# Design review: a minibinder for the protease Prp

The target is the ribosomal-processing cysteine protease Prp from Lactobacillaceae.

Target sequence: MIQATMTETRLTKIAELKITGHALSAPYGHDIVCASVSTLCSVLSYSFDPIFRDDGDTFLITASLAQRGNQRLWAAVKANLEQLSKQYPENVKFKHVLIHG

Starting binder sequence: SESRKRRLLDGMERIAEVVEDEIRSAARDTDVSDLVERLEDFSEDEYEEAKRLVEDADDDDDDDVLVDILISFVAKYLSLLRLLDRVVRARQ

All structures and binding outcomes described here are predicted by computation rather than measured in a laboratory.

## I15T

Put simply, I15T is predicted to make the binder hold the target less tightly. Ile15, on the binder's first helix, rests against target Thr39 and Ser42, whereas threonine reaches only Thr39. The smaller, more polar side chain probably covers this patch less well. The starting sequence remains the working design.

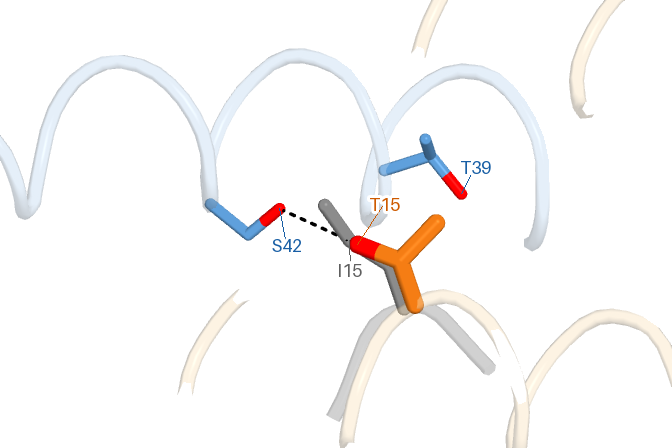
I15T beside target Thr39 and Ser42, with the old side chain in gray, the new one in orange and target residues in blue. In every panel, a dashed line is a polar contact in that particular model; the description keeps to bonds found in a majority of the models.

## V67I

Versus the working design, the V67I mutant is predicted to be the stronger binder. Val67, on the binder's third helix, touches target Tyr46, Arg72 and Leu73. Isoleucine keeps these partners and adds target Gly69, while binder Val74 picks up target Thr39. The extra carbon plausibly fills space left open beside the glycine. V67I is carried forward.

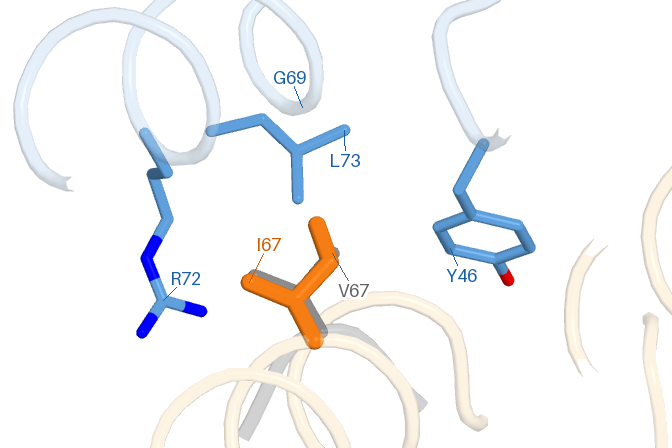
V67I with target Tyr46, Gly69, Arg72 and Leu73.

## L66A and L84Q

The expected effect of L66A with L84Q on affinity is strongly detrimental. Both sit on the third helix. Binder Leu66 lies against target Tyr46, but alanine has no stable partner, and binder Asp63 loses its hydrogen bond to that tyrosine. Binder Gln84 still meets target Ile32, although it sets a polar amide where leucine offered hydrocarbon. Either edit could be responsible, and neither is kept.

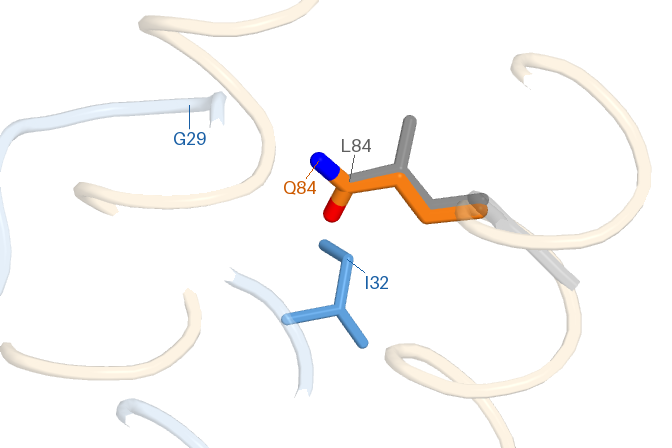
L84Q near target Gly29 and Ile32.

## I67Y and L78M

Together, I67Y and L78M are predicted to loosen binding greatly. Binder Tyr67 gives up contact with target Arg72 and forms hydrogen bonds to target Ser47 and Gln67. Further along the third helix, Met78 retains leucine's contacts with target Ser36, Thr39 and Leu40. Binder Arg4 and Arg7 each lose a hydrogen bond to the target backbone, though Arg7 finds another. The bulky ring may shift the binder, but its effect cannot be separated from methionine's. Both edits are dropped.

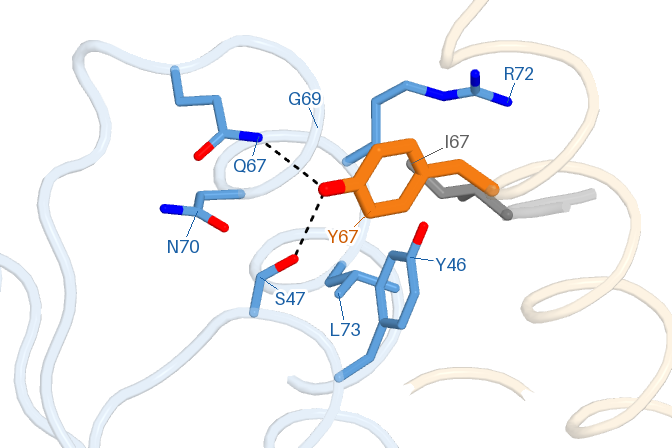
I67Y among target Tyr46, Ser47, Gln67, Gly69, Asn70, Arg72 and Leu73.

## L81M and R82H

Against the working design, the mutant with L81M and R82H is modelled as the weaker binder. On the third helix, Leu81 touches target Ala35 and Ser36, and methionine keeps only Ala35. Binder Arg82 merely grazes the target, whereas histidine leans on target Gln87 and hydrogen-bonds to Tyr88. Those gains may be outweighed by losses elsewhere, which include the contact between binder Ile15 and target Ser42. The working design is unchanged.

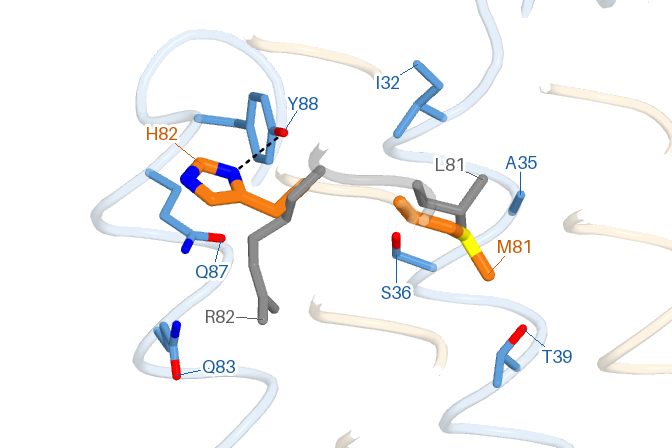
L81M and R82H with target Ile32, Ala35, Ser36, Thr39, Gln83, Gln87 and Tyr88.

## L78K and D85F

The computed effect of L78K with D85F on affinity is detrimental. Binder Lys78 leaves leucine's place against target Ser36, Thr39 and Leu40 and hydrogen-bonds to target Asn80 and Gln83. Binder Phe85 spreads onto target Gly29 and Val33 but cannot make aspartate's hydrogen bond to target Tyr88. The new contacts apparently do not repay the lost ones, and the pair is set aside.

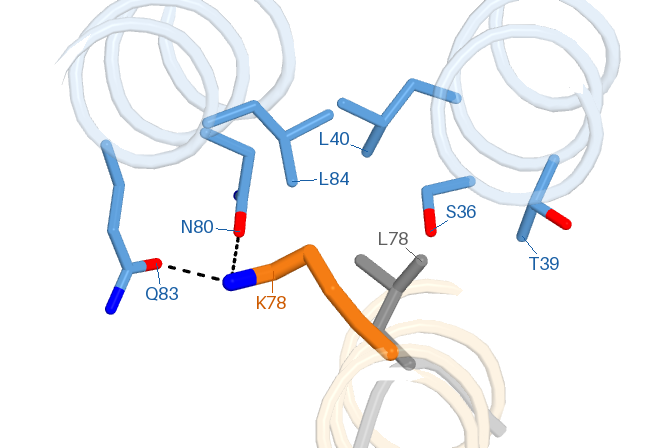
L78K with target Ser36, Thr39, Leu40, Asn80, Gln83 and Leu84.

## R4M and L81I

In short, R4M with L81I is predicted to make the binder stick far less tightly. Arg4, near the start of the first helix, lies against target Tyr46 and Phe48 and donates a hydrogen bond to the Tyr46 backbone, which methionine's side chain cannot do. Isoleucine at binder position 81 moves the branch point of the side chain facing target Ala35 and Ser36. The mutant cannot be placed reliably on the target, so its contacts offer no explanation. Neither edit is retained.

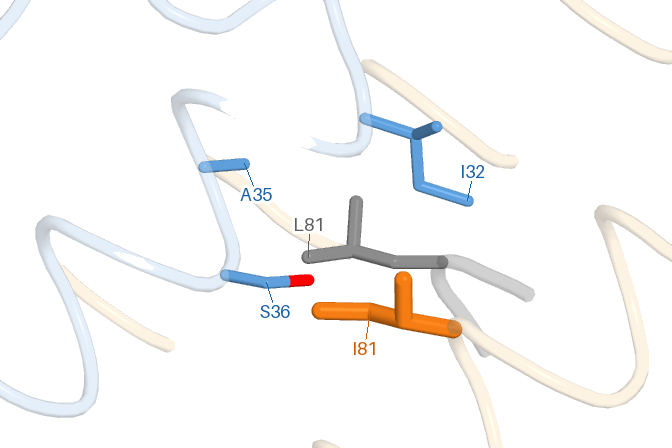
L81I beside target Ile32, Ala35 and Ser36.

## L8F and L81R

Compared with the working design, the mutant with L8F and L81R is expected to be a much weaker binder. Binder Leu8 touches target Tyr46 from the first helix, while Leu81 covers target Ala35 and Ser36. Both replacements are larger, and arginine adds a charge. Crowding or charge burial is conceivable, but the mutant's binding geometry is too uncertain to tell. The working design stands.

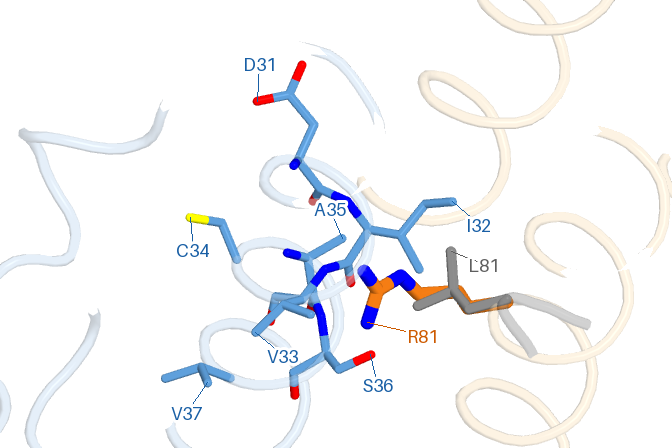
L81R, laid onto the earlier design's pose, with target Asp31 through Val37.

## V74I

The predicted effect of V74I on affinity is severely detrimental. Val74, midway along the third helix, touches target Thr39 and Val43, and isoleucine keeps only Val43. Binder Arg4 and Leu8 also stop packing against target Tyr46, and binder Glu22 loses a hydrogen bond to the backbone of target Ile32. Although new contacts form elsewhere, such widespread change suggests that the added bulk alters how the binder sits. Valine stays.

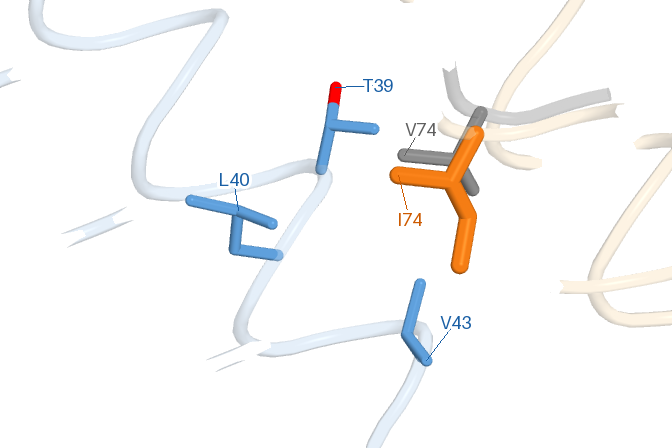
V74I facing target Thr39, Leu40 and Val43.

## V18I and L66E

Put simply, V18I with L66E is predicted to make the binder grip more tightly. On the first helix, Ile18 keeps valine's contact with target Ala35 and extends to Ser38. Binder Glu66 has no consistent partner, giving up leucine's contact with target Tyr46. Binder Leu78 gains target Asn80, while binder Arg7 and Asp63 lose hydrogen bonds.

The longer reach of Ile18 may help, but neither edit is tested alone. The result does show that an improved design can do without Leu66. Both edits join the working design.

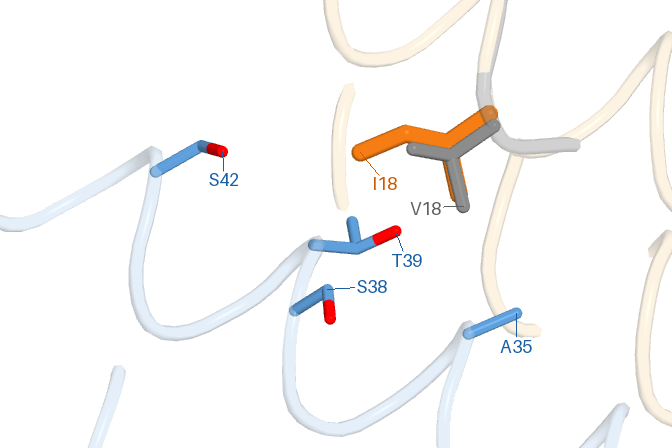
V18I with target Ala35, Ser38, Thr39 and Ser42.

## D68E and L78I

Versus the updated working design, the mutant with D68E and L78I is computed to bind far more weakly. Binder Glu68 preserves aspartate's salt bridge to target Arg72 and also rests against it, but the backbone of binder Asp64 loses its hydrogen bond to that arginine. Binder Ile78 keeps target Ser36, Thr39 and Leu40 and loses Asn80. These modest changes do not readily explain so large a drop. Both edits are discarded.

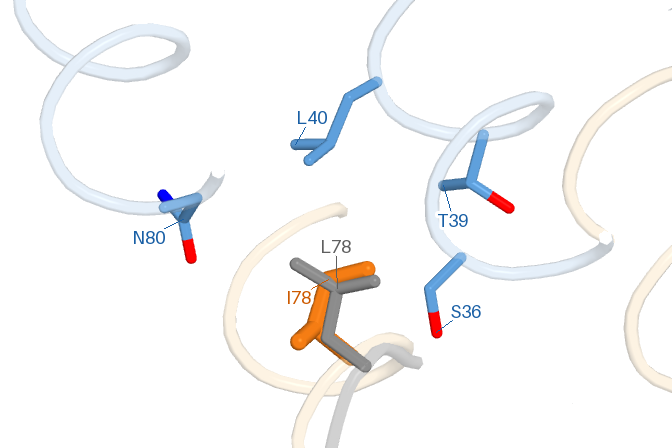
L78I against target Ser36, Thr39, Leu40 and Asn80.

## R82M

The modelled effect of R82M on affinity is detrimental. In the working design, binder Arg82 now lies against target Gln87, and methionine moves to target Tyr88 instead. Binder Glu22 and Leu81 lose their packing against target Asp31 and Ile32, respectively. A long polar side chain may suit the glutamine's surroundings better than a nonpolar one. Arginine is retained.

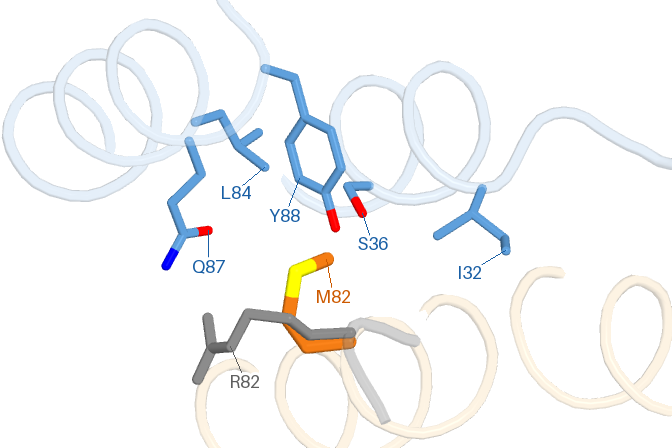
R82M with target Ile32, Ser36, Leu84, Gln87 and Tyr88.

## R4F and I71Y

Taken together, R4F and I71Y are predicted to make the binder hold on much less tightly. Binder position 4 exchanges target Phe48 for Leu73 and loses its positive charge. On the third helix, Tyr71 keeps isoleucine's contact with target Ala76 and adds packing and a backbone hydrogen bond at target Arg72. Accommodating two aromatic rings may disturb the fit, but the contacts do not identify the cause. Neither edit goes forward.

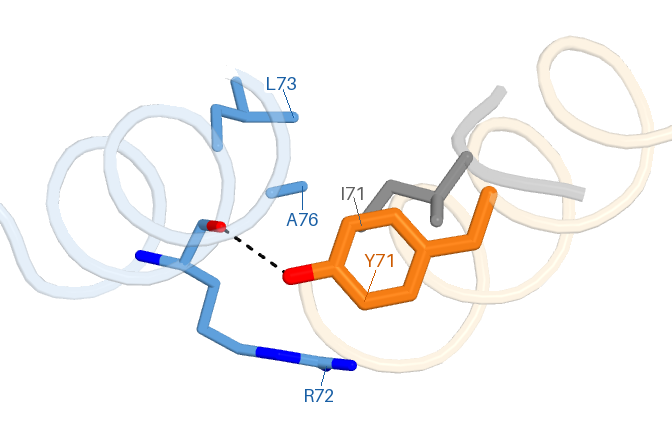
I71Y beside target Arg72, Leu73 and Ala76.

## V74L and R82T

Relative to the working design, the mutant with V74L and R82T is predicted to be the weaker binder. Binder Leu74 keeps target Val43 and reaches Leu40, while the short Thr82 only brushes target Gln87. Binder Glu22 again stops packing against target Asp31. Extra bulk at 74 and reduced reach at 82 are both plausible costs, consistent with earlier mutants at these positions. The pair is not adopted.

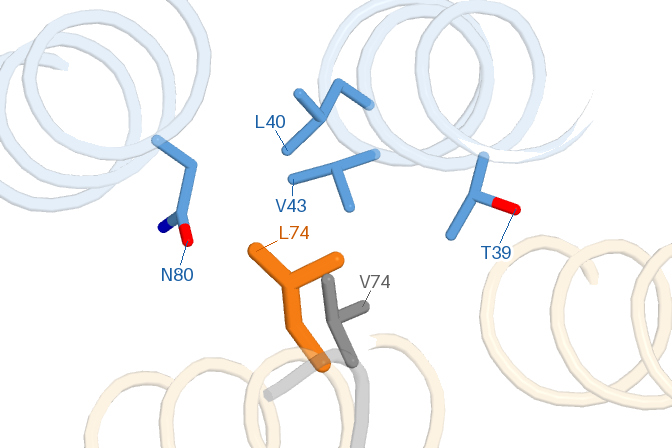
V74L with target Thr39, Leu40, Val43 and Asn80.

## D68L

The expected effect of D68L on affinity is strongly detrimental. Binder Asp68 forms a salt bridge from the third helix to target Arg72, which uncharged leucine cannot replace. No trustworthy bound arrangement emerges for this mutant, so the lost charge pair is an inferred cause, although the single edit ties the drop to this position. Aspartate stays.

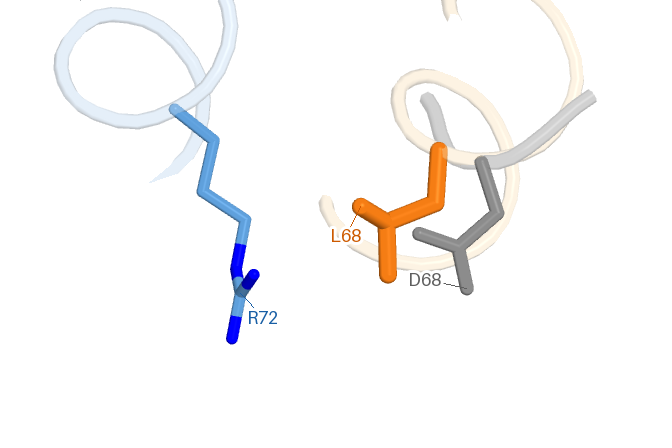
D68L next to target Arg72.

## L84H

Simply stated, L84H is predicted to leave the binder far less tightly attached. Leu84, late in the third helix, sits against target Ile32, and histidine scarcely reaches it. A polar ring is probably a poor partner for this aliphatic side chain. That reading also fits the earlier mutant containing L84Q, where a polar residue kept the contact yet the design fared badly. Leucine is kept.

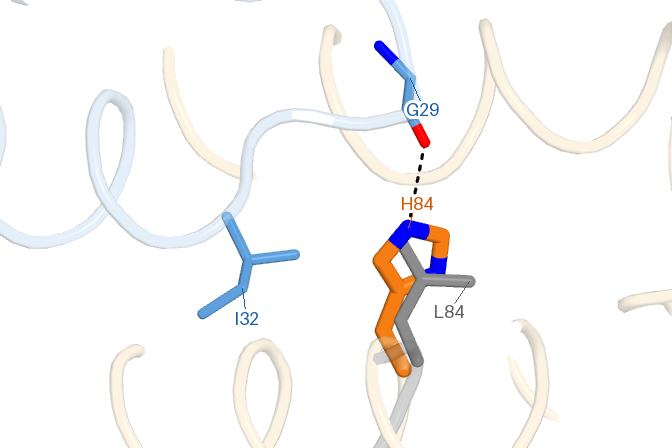
L84H near target Gly29 and Ile32.

## G11V and F42A

Versus the working design, the mutant with G11V and F42A is modelled as the stronger binder. Gly11, on the first helix, has no lasting contact with the target, whereas valine settles against target Ser42. Binder Arg7 also regains its hydrogen bonds to the backbone of target Ser45 and Ser47. Binder position 42, on the second helix, makes no stable target contact as either phenylalanine or alanine.

Valine may fill a gap and stiffen the helix, but an indirect contribution from F42A cannot be excluded. Both edits are carried forward.

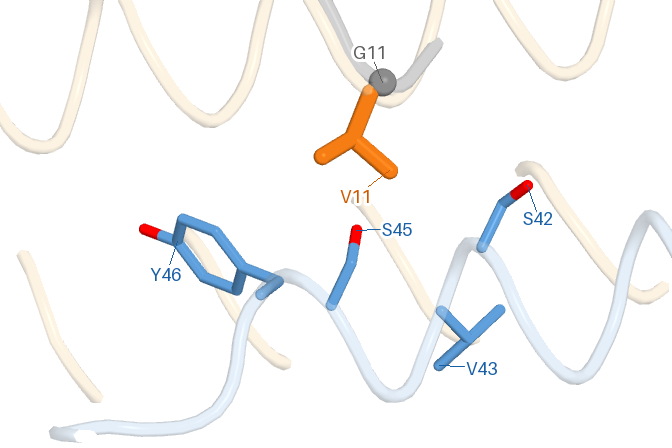
G11V with target Ser42, Val43, Ser45 and Tyr46.

## The design with G11V, V18I, F42A, L66E and V67I

The best design overall combines these five edits. It is predicted to bind far better than the starting sequence, and its interface is modelled with confidence.

Final binder sequence: SESRKRRLLDVMERIAEIVEDEIRSAARDTDVSDLVERLEDASEDEYEEAKRLVEDADDDDDDDVEIDILISFVAKYLSLLRLLDRVVRARQ

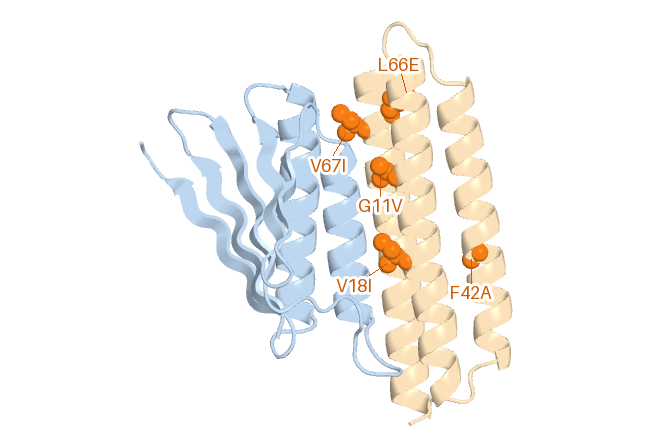
The whole final complex, with the target in pale blue, the binder in pale orange and the side chains that differ from the start as orange spheres.

## What Prp wants from a binder

The predictions favor aliphatic side chains, presented by the binder's first and third helices, along the target helix running from Ile32 to Tyr46. Binder Val11, Ile15 and Ile18 cover the small target residues Ala35, Ser38, Thr39 and Ser42. Binder Leu70 and Val74 meet target Val43, and Leu78, Leu81 and Leu84 continue the strip toward target Ile32. Binder Ile67 and Ile71 engage a second target helix, from Gly69 to Ala76. Every improved mutant includes a modest aliphatic enlargement that reaches a target glycine or serine, though only V67I is tested alone.

Around this strip, the favored design keeps polar anchors. Binder Asp64 and Asp68 pair with target Arg72, and binder Arg4 and Arg7 hydrogen-bond to the target backbone from Ser45 to Ser47. Binder Glu22 holds the backbone of target Asp31 and Ile32, binder Asp85 bonds to target Tyr88, and binder Glu66 bonds to target Tyr46 in the final model. Arginine remains the preferred residue at binder position 82.

The predictions argue against threonine at binder position 15, extra bulk at 74, loss of the acid at 68 and polar residues at 84. Aromatic rings at 67 or 71 and replacements for Arg4, Leu78 or Leu81 also look unfavorable, although that evidence comes only from paired edits. New hydrogen bonds appear in several mutants predicted to bind more weakly, so the better prospect is a small gain in packing that preserves the aliphatic strip and its salt bridges to target Arg72.